# Reading a nanobody interface on a FeoA family protein, mutation by mutation

The target is a FeoA family protein from Desulfocurvibacter africanus, possibly one domain of a longer chain. FeoA proteins are small bacterial proteins linked to ferrous iron uptake.

Target sequence: MTQAQPLTSFAAGSRVKVVNFDSCNHARCRLCALGLTPGVMLEIDSGGPGPLRIRVRGSSLVLGQGLASQVLASRVE

The binder is a nanobody, numbered sequentially along its chain.

Starting binder sequence: QVQLQESGGGLVQAGDSLRLSCAASGRDSDLFFLGWFRQAPGKEREFVAASVLENKYADSVKGRFTISRNNAKNTVYLQMNSLKPEDTAVYYCVALFLFLVNRPITEADIDYWGQGTQVTVSS

Folding the sequences together gives this model.
């Protein structure tokens, strides 16, 4: 079983599957409404520190670093 | 909770410049995107600018307003040049967790609102 890690820990180009969330708040509802739910596949587009750009279900979105760190995912290989 | 404190509003003449500041504080405030909305008398709130991956501006202010951010102070600035009477509004600092790359930023995207600062531009 692959260990779930914060979304911010993956390199650009990584394909990952959402596992869970590290917190429950306002932002979680917005993530769910945008389709970022457990089991969903996404690709990490940006590297480096700061905001995280991802691609999910054909759409590109940008998460603040704090929110991105609350999304737990595992690498798909 | 995130708290947003605006400052720098006031009364100016058409053609003048003004700089608004917004300091963000609270849990995880340094990790949000920051921006500005405004509400002119009798109108809906409208997007002005946001400091995101690429700074975004409403068409009505492009070339005249510049948004910038000081991450060390967790503060966003709105430099407003060549002000017009139609820029008269209450300017709100706003914070958001995320945005969709190919869509305009709307009120629905905003997670926290400041109390607003009045900018009045006389002719």
């Amino acid at each position: 079983m692959t260990q779930a890690q914060p979304l911010t820990s993956f390199a650009a180009g990584s394909r990952v599957k959402v596992v869970n969330f590290d917190s429950c708040n306002h932002a979680r509802c917005r993530l769910c409404a945008l389709g970022l739910t457990p089991g969903v596949m996404l690709e990490i587009d940006s590297g480096g520190p700061g905001p995280l750009r991802i691609r999910v279900r054909g759409s590109s979105l940008v998460l603040g670093q704090g929110l991105a760190s609350q999304v737990l995912a595992s690498r798909v290989e | 909770q995130v708290q947003l404190q605006e400052s720098g509003g006031g009364l100016v003449q058409a053609g003048d410049s003004l700089r608004l500041s917004c300091a963000a504080s609270g849990r995880d405030s340094d990790l949000f995107f920051l921006g500005w909305f405004r509400q002119a008398p009798g109108k809906e709130r409208e997007f002005v600018a946001a400091s995101v991956l690429e700074n975004k501006y409403a068409d009505s202010v492009k070339g005249r307003f510049t948004i910038s951010r000081n991450n060390a102070k967790n503060t966003v600035y709105l430099q407003m040049n060549s002000l017009k009477p139609e820029d008269t509004a209450v300017y709100y600092c706003v914070a958001l967790f995320l945005f969709l790359v190919n869509r305009p930023i709307t009120e629905a995207d905003i997670d926290y609102w400041g109390q607003g600062t009045q900018v009045t531009v006389s002719s």

The site combines three kinds of surface. Helices supply the target's H26, A27, R30, L31, L34, Q65, G66, L67 and Q70; strands supply R53, S60, L61, V62 and L63; loops supply P51 and G64. Much of it is greasy, with a positive charge at R30 and exposed backbone around the glycines.

Every structure here is modelled, and every verdict on binding is a forecast of interface quality that no experiment has tested. Each mutant is compared with the incumbent, the best design so far.

## L98W

Does L98W leave binding unchanged? No, predicted binding goes down, and the starting design remains the incumbent. Position 98 lies in CDR3, the binder's longest loop. Tryptophan is larger than leucine and aromatic, but neither version can be placed on the target with confidence. The contacts therefore cannot explain the drop.

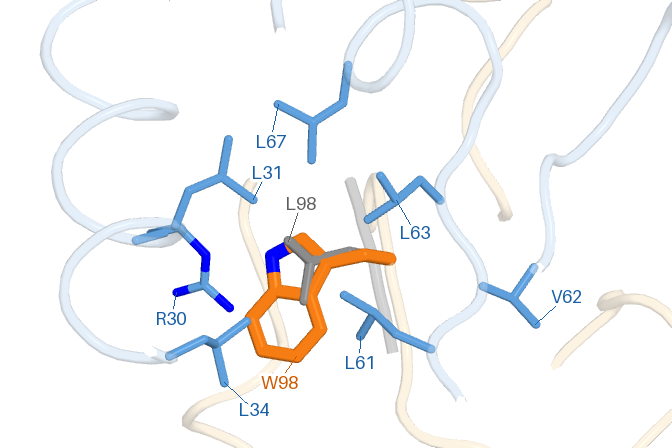
L98W in close-up, with the old side chain in gray, the new one in orange and the target's R30, L31, L34, L61, V62, L63 and L67 in blue. Only one of the repeated predictions is pictured each time, with dashes for its possible hydrogen bonds; the description keeps to bonds found in a majority of the models.

## L100V

Would L100V strengthen how the binder grips the target? Yes, the modelled grip is stronger, and this mutant becomes the incumbent. The binder's L100, also in CDR3, had no reliable placement. V100 now rests against the target's L34 and L61. Valine is smaller than leucine but still greasy, which plausibly suits these two leucines, though there is no trustworthy earlier pose to compare.

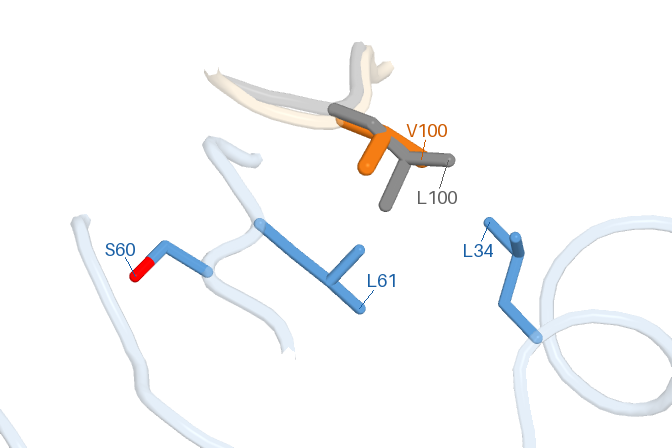
L100V in close-up, with the target's L34, S60 and L61.

## L31D

Is it true that L31D would leave binding to the target unaffected? No, binding is predicted to rise, and the mutation is carried forward. In CDR1, the binder's L31 only leaned on the target's G66. D31 keeps that contact and adds a side-chain hydrogen bond to G66's backbone. Next door, the binder's D30 gains a backbone-to-backbone hydrogen bond and packing with Q65, while V100 loses its contact with L61. The likely benefit is that aspartate can hydrogen-bond to exposed backbone, which leucine's side chain cannot do.

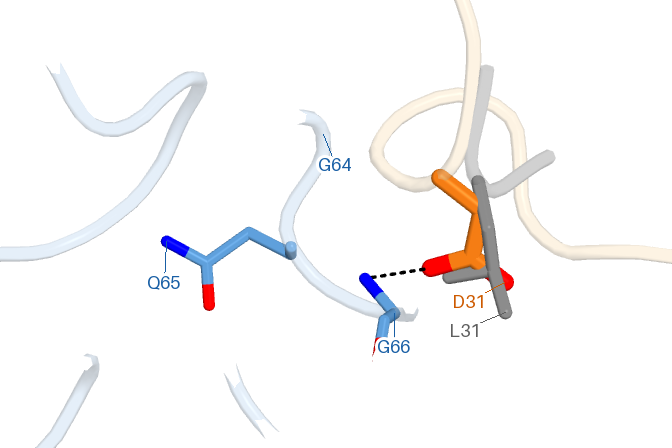
L31D in close-up, with the target's G64, Q65 and G66.

## L98F + F99Y

How would L98F + F99Y change the binder's engagement with the target? It strengthens predicted engagement, and the double mutant becomes the incumbent. The binder's L98 touched the target's R30, L34, L63 and L67. F98 keeps all four and adds A27, L31 and L61, although the backbone hydrogen bond from position 98 to R30 disappears. Y99 holds the same contacts with V62 as F99 did, including a backbone-to-backbone hydrogen bond. Elsewhere, the binder's D111 and Y112 move off H26. Phenylalanine's larger greasy surface may be what helps, but the two mutations arrive together and cannot be credited separately.

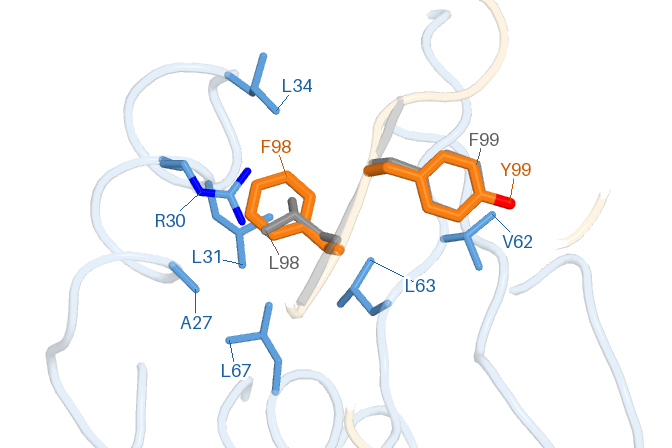
L98F + F99Y in close-up, with the target's A27, R30, L31, L34, V62, L63 and L67.

## V52L + F97L

True or false: with V52L + F97L, the binder no longer binds the target as well as the incumbent? False; it is predicted to bind better, and both mutations are kept. Position 52, in CDR2, makes no steady contact before or after. In CDR3, L97 repeats what F97 did: it packs against the target's A27 and L67 and shares a backbone-to-backbone hydrogen bond with G64.

The changes appear elsewhere. D31 now also touches G64 and Q65, and F98 regains the backbone hydrogen bond to R30, while D30 loses its contacts with Q65. These shifts may contribute, but the direct contacts do not show why the pair helps, or which mutation matters.

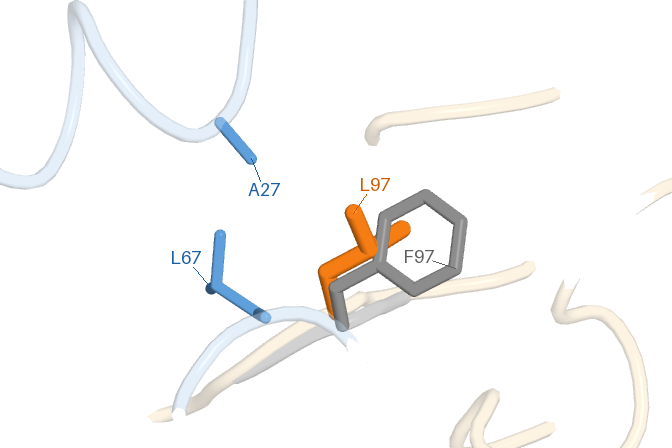
F97L in close-up, with the target's A27 and L67.

## F33L

Does F33L leave binding unchanged? No, predicted binding falls by a large margin, and the incumbent stays. The binder's F33, in CDR1, sits against the target's P51, V62, L63 and G64. L33 loses L63. D31 also loses its contacts with G64 and Q65 and its hydrogen bond to G66's backbone, while D30 gains a backbone-to-backbone hydrogen bond with G66. Leucine is smaller and lacks an aromatic ring, so it probably fills this spot less well.

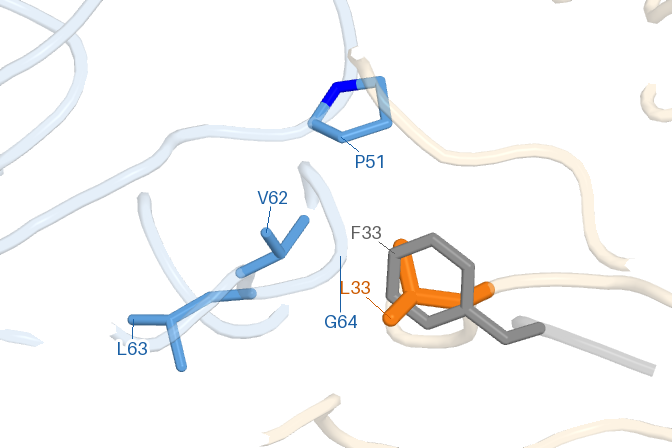
F33L in close-up, with the target's P51, V62, L63 and G64.

## F33Y

Would F33Y strengthen how the binder grips the target? No, it weakens the modelled grip severely, and the incumbent stands. Tyrosine keeps the ring, yet Y33 holds only the target's P51 and V62, losing L63 and G64. The binder's D111 gains a hydrogen bond to A27's backbone, which does not rescue the mutant. The added hydroxyl is polar, and that is a likely burden beside mostly greasy neighbors.

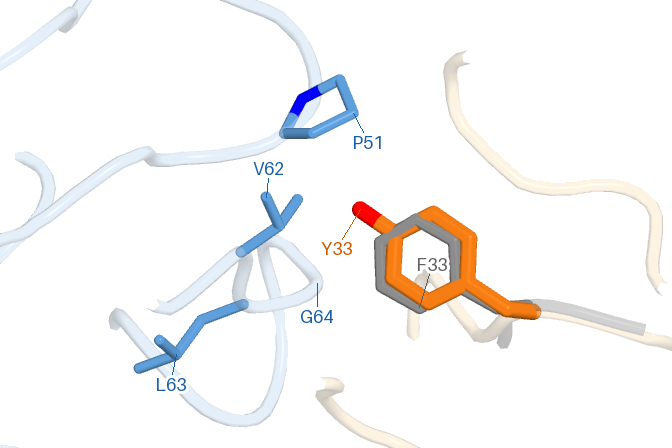
F33Y in close-up, with the target's P51, V62, L63 and G64.

## Y99H

Is it true that Y99H would leave binding to the target unaffected? No, binding is predicted to drop sharply, and Y99 is retained. Here the contacts offer no explanation: like Y99, H99 packs against the target's V62 and shares a backbone-to-backbone hydrogen bond with it. Histidine's ring is smaller and more polar than tyrosine's, which may make it a poorer neighbor for valine, but that is only a guess from general chemistry.

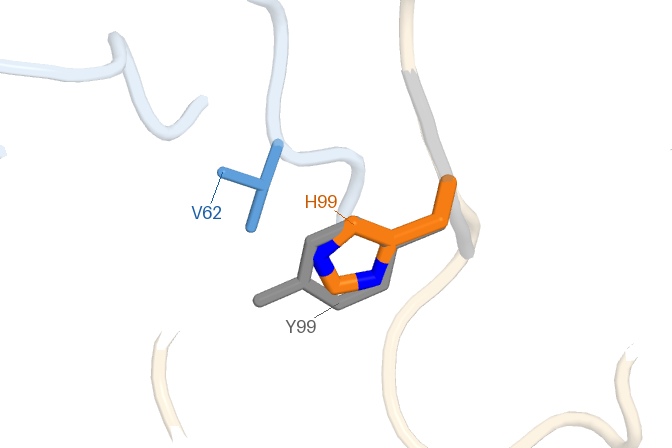
Y99H in close-up, with the target's V62.

## D31L + D109T

How would D31L + D109T change the binder's engagement with the target? It weakens predicted engagement greatly, so the incumbent is unchanged. L31 still touches the target's Q65 and G66 but gives up G64 and the side-chain hydrogen bond to G66's backbone. In CDR3, T109 keeps the backbone hydrogen bond to R30 but loses the salt bridge that D109 made. Both mutations remove a negative charge, which probably hurts most opposite R30, yet the pair does not reveal each one's share.

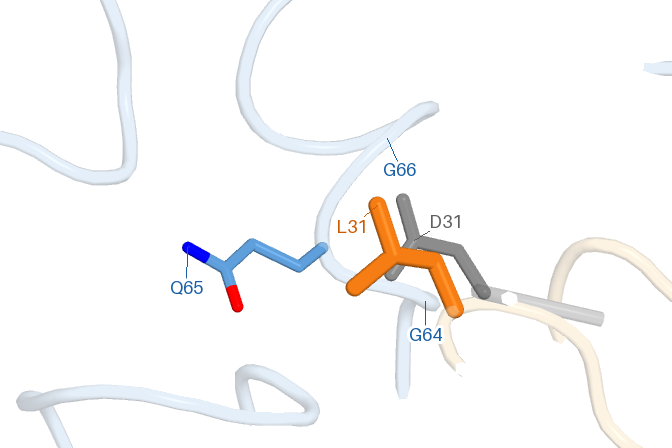
D31L in close-up, with the target's G64, Q65 and G66.

## F98L + Y99F

True or false: with F98L + Y99F, the binder no longer binds the target as well as the incumbent? True, it is predicted to bind far less well, and F98 and Y99 remain. L98 keeps the backbone hydrogen bond to R30 and its contacts with R30, L34, L63 and L67, but loses A27, L31 and L61. F99 matches Y99's contacts with V62.

Around them, D31 loses G64 and L97 loses L67, while V101 gains R53 and D111 gains packing on H26 and R30. The smaller leucine's reduced coverage is a reasonable suspect, though the two mutations cannot be separated.

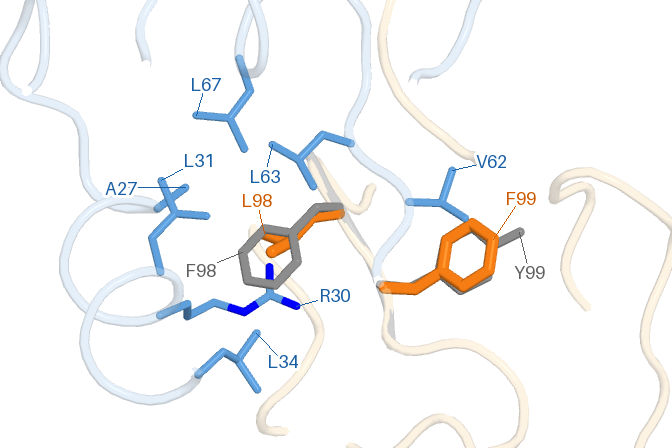
F98L + Y99F in close-up, with the target's A27, R30, L31, L34, V62, L63 and L67.

## V100T

Does V100T leave binding unchanged? Yes, it is predicted to stay about the same, and the incumbent is kept. V100 packs against the target's L34 and L61; T100 makes only light contact with L34, S60 and L61. The binder's Y112 gains packing on H26. Threonine is close to valine in size, which may be why this more polar side chain is tolerated.

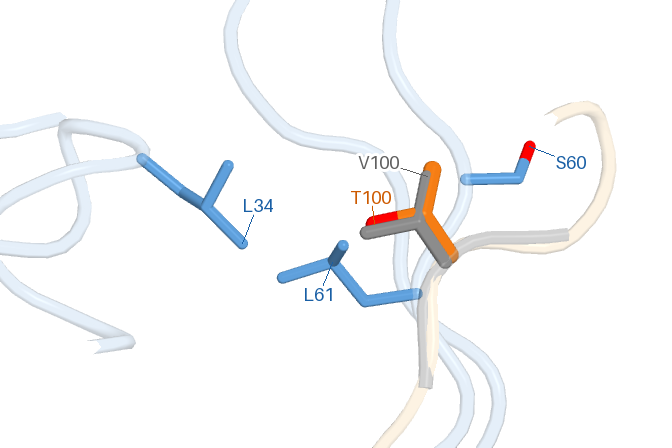
V100T in close-up, with the target's L34, S60 and L61.

## L97Y + D109Y

Would L97Y + D109Y strengthen how the binder grips the target? No, the modelled grip becomes much weaker, and neither mutation is adopted. Y97 keeps L97's contacts with the target's A27, L67 and G64. Y109 keeps the backbone hydrogen bond to R30 but loses the salt bridge, and D31 loses all its contacts with G64, Q65 and G66. Losing the charge opposite R30 probably matters, but the cost of Y97 remains unknown.

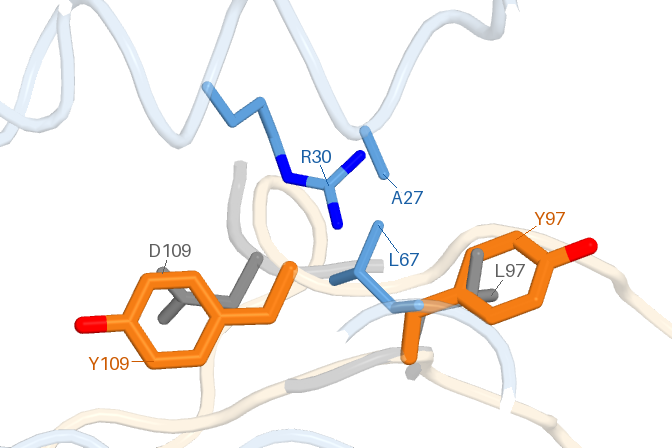
L97Y + D109Y in close-up, with the target's A27, R30 and L67.

## F98Y

Is it true that F98Y would leave binding to the target unaffected? No, binding is predicted to drop, and F98 stays. Y98 makes a side-chain hydrogen bond to R30 in place of the backbone one, and loses A27 while keeping the other greasy neighbors. D31 loses G64 and Q65, L97 loses L67, and D30 gains a backbone-to-backbone hydrogen bond with Q65. A polar hydroxyl in largely greasy surroundings probably costs more than the new hydrogen bond returns.

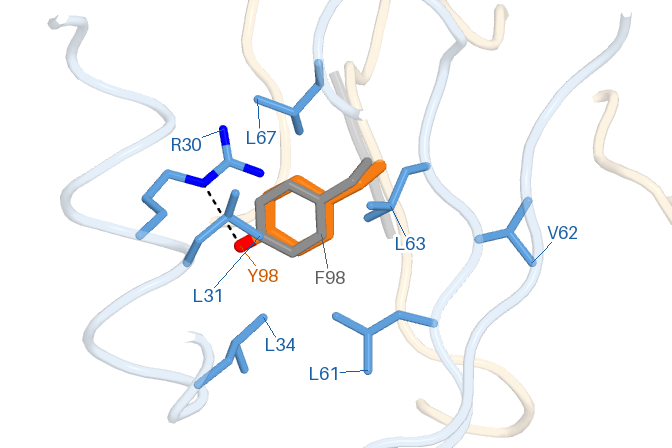
F98Y in close-up, with the target's R30, L31, L34, L61, V62, L63 and L67.

## D109I

How would D109I change the binder's engagement with the target? It weakens predicted engagement, and D109 is retained. I109 keeps the backbone hydrogen bond to the target's R30 and packs against that residue, but the salt bridge is gone. D31 also loses its packing on G64 and Q65. The likely reason is charge: isoleucine cannot answer the positive arginine as aspartate does.

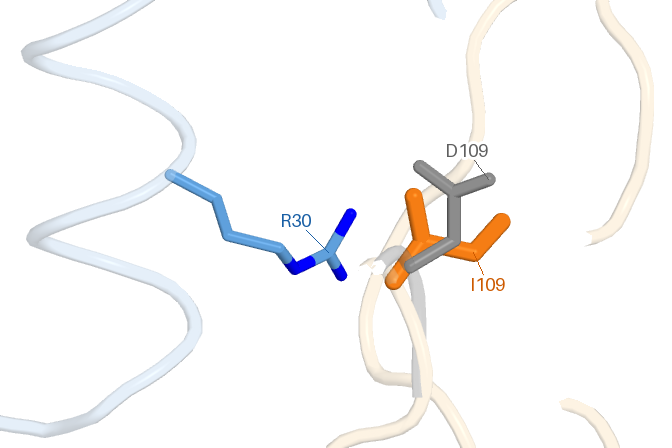
D109I in close-up, with the target's R30.

## F33L + D111A

True or false: with F33L + D111A, the binder no longer binds the target as well as the incumbent? True, it is predicted to bind far less well, and the incumbent holds. This time L33 keeps all of F33's contacts: P51, V62, L63 and G64. A111 has no steady contact, whereas D111 made a hydrogen bond to H26, a salt bridge with R30 and packing on A27. D31 loses its contacts too. Alanine's lack of charge may hurt, but F33L alone was already very costly, so the share due to D111A is unclear.

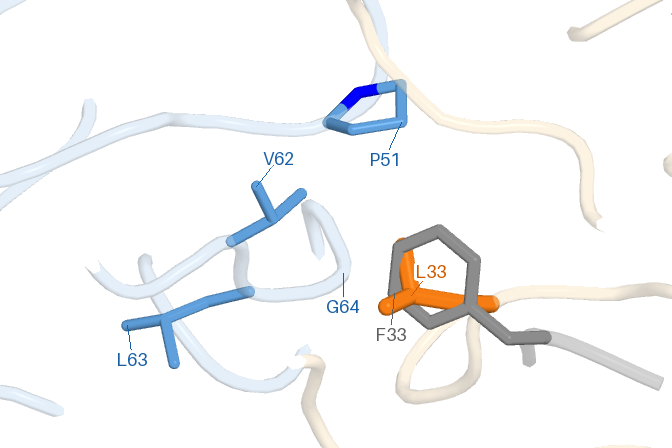
F33L in close-up, from the F33L + D111A mutant, with the target's P51, V62, L63 and G64.

## R103Q

Does R103Q leave binding unchanged? Yes, binding is predicted to be essentially level, and the incumbent is not replaced. The binder's R103, in CDR3, only grazes the target's L34, and Q103 has no steady contact at all. With so little interaction to lose, a neutral result is unsurprising.

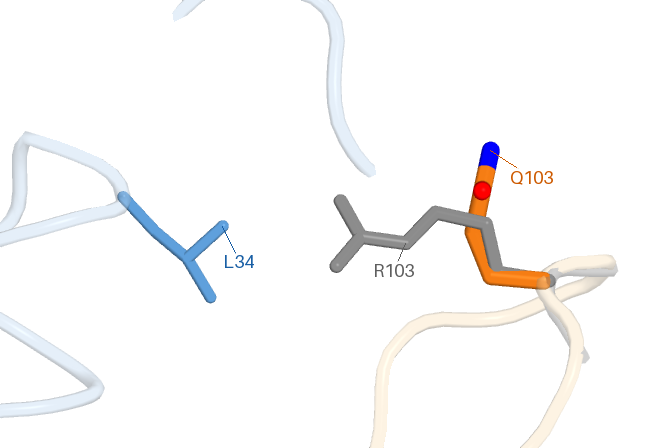
R103Q in close-up, with the target's L34.

## The best design

The overall best is the V52L + F97L mutant, which also carries L100V, L31D, L98F and F99Y. It is predicted to be far better than the starting design, and its modelled interface is now confident.

Final binder sequence: QVQLQESGGGLVQAGDSLRLSCAASGRDSDDFFLGWFRQAPGKEREFVAASLLENKYADSVKGRFTISRNNAKNTVYLQMNSLKPEDTAVYYCVALLFYVVNRPITEADIDYWGQGTQVTVSS

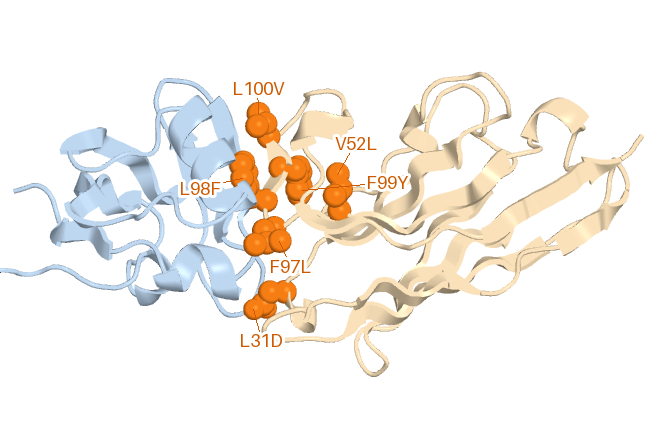
The whole final complex, with the target in pale blue, the binder in pale orange and the side chains that differ from the start as orange spheres.

## What this target wants from a binder

The predictions favor a greasy center framed by acids. At position 98, they favor phenylalanine, which spans the target's A27, R30, L31, L34, L61, L63 and L67; tyrosine is worse there, and leucine fares badly in a pair. At position 33, keep phenylalanine against P51, V62, L63 and G64, since both leucine and tyrosine are very costly.

Place acids where the target offers charge or open backbone. D31 suits G66's backbone, and D109 suits R30. D111 reaches both R30 and H26, but its value was never tested alone.

Position 99 favors tyrosine over histidine beside V62; phenylalanine was tried there only in pairs. Position 100 accepts valine or threonine, with valine predicted better than leucine. L97 works in the best design, but its own contribution is unresolved. Position 103 looks free to vary.

Avoid adding polar groups at positions 33 and 98, or removing the negative charge at 109. Finally, check neighboring contacts as well as the mutated residue: D31 often loses its hold when something else changes.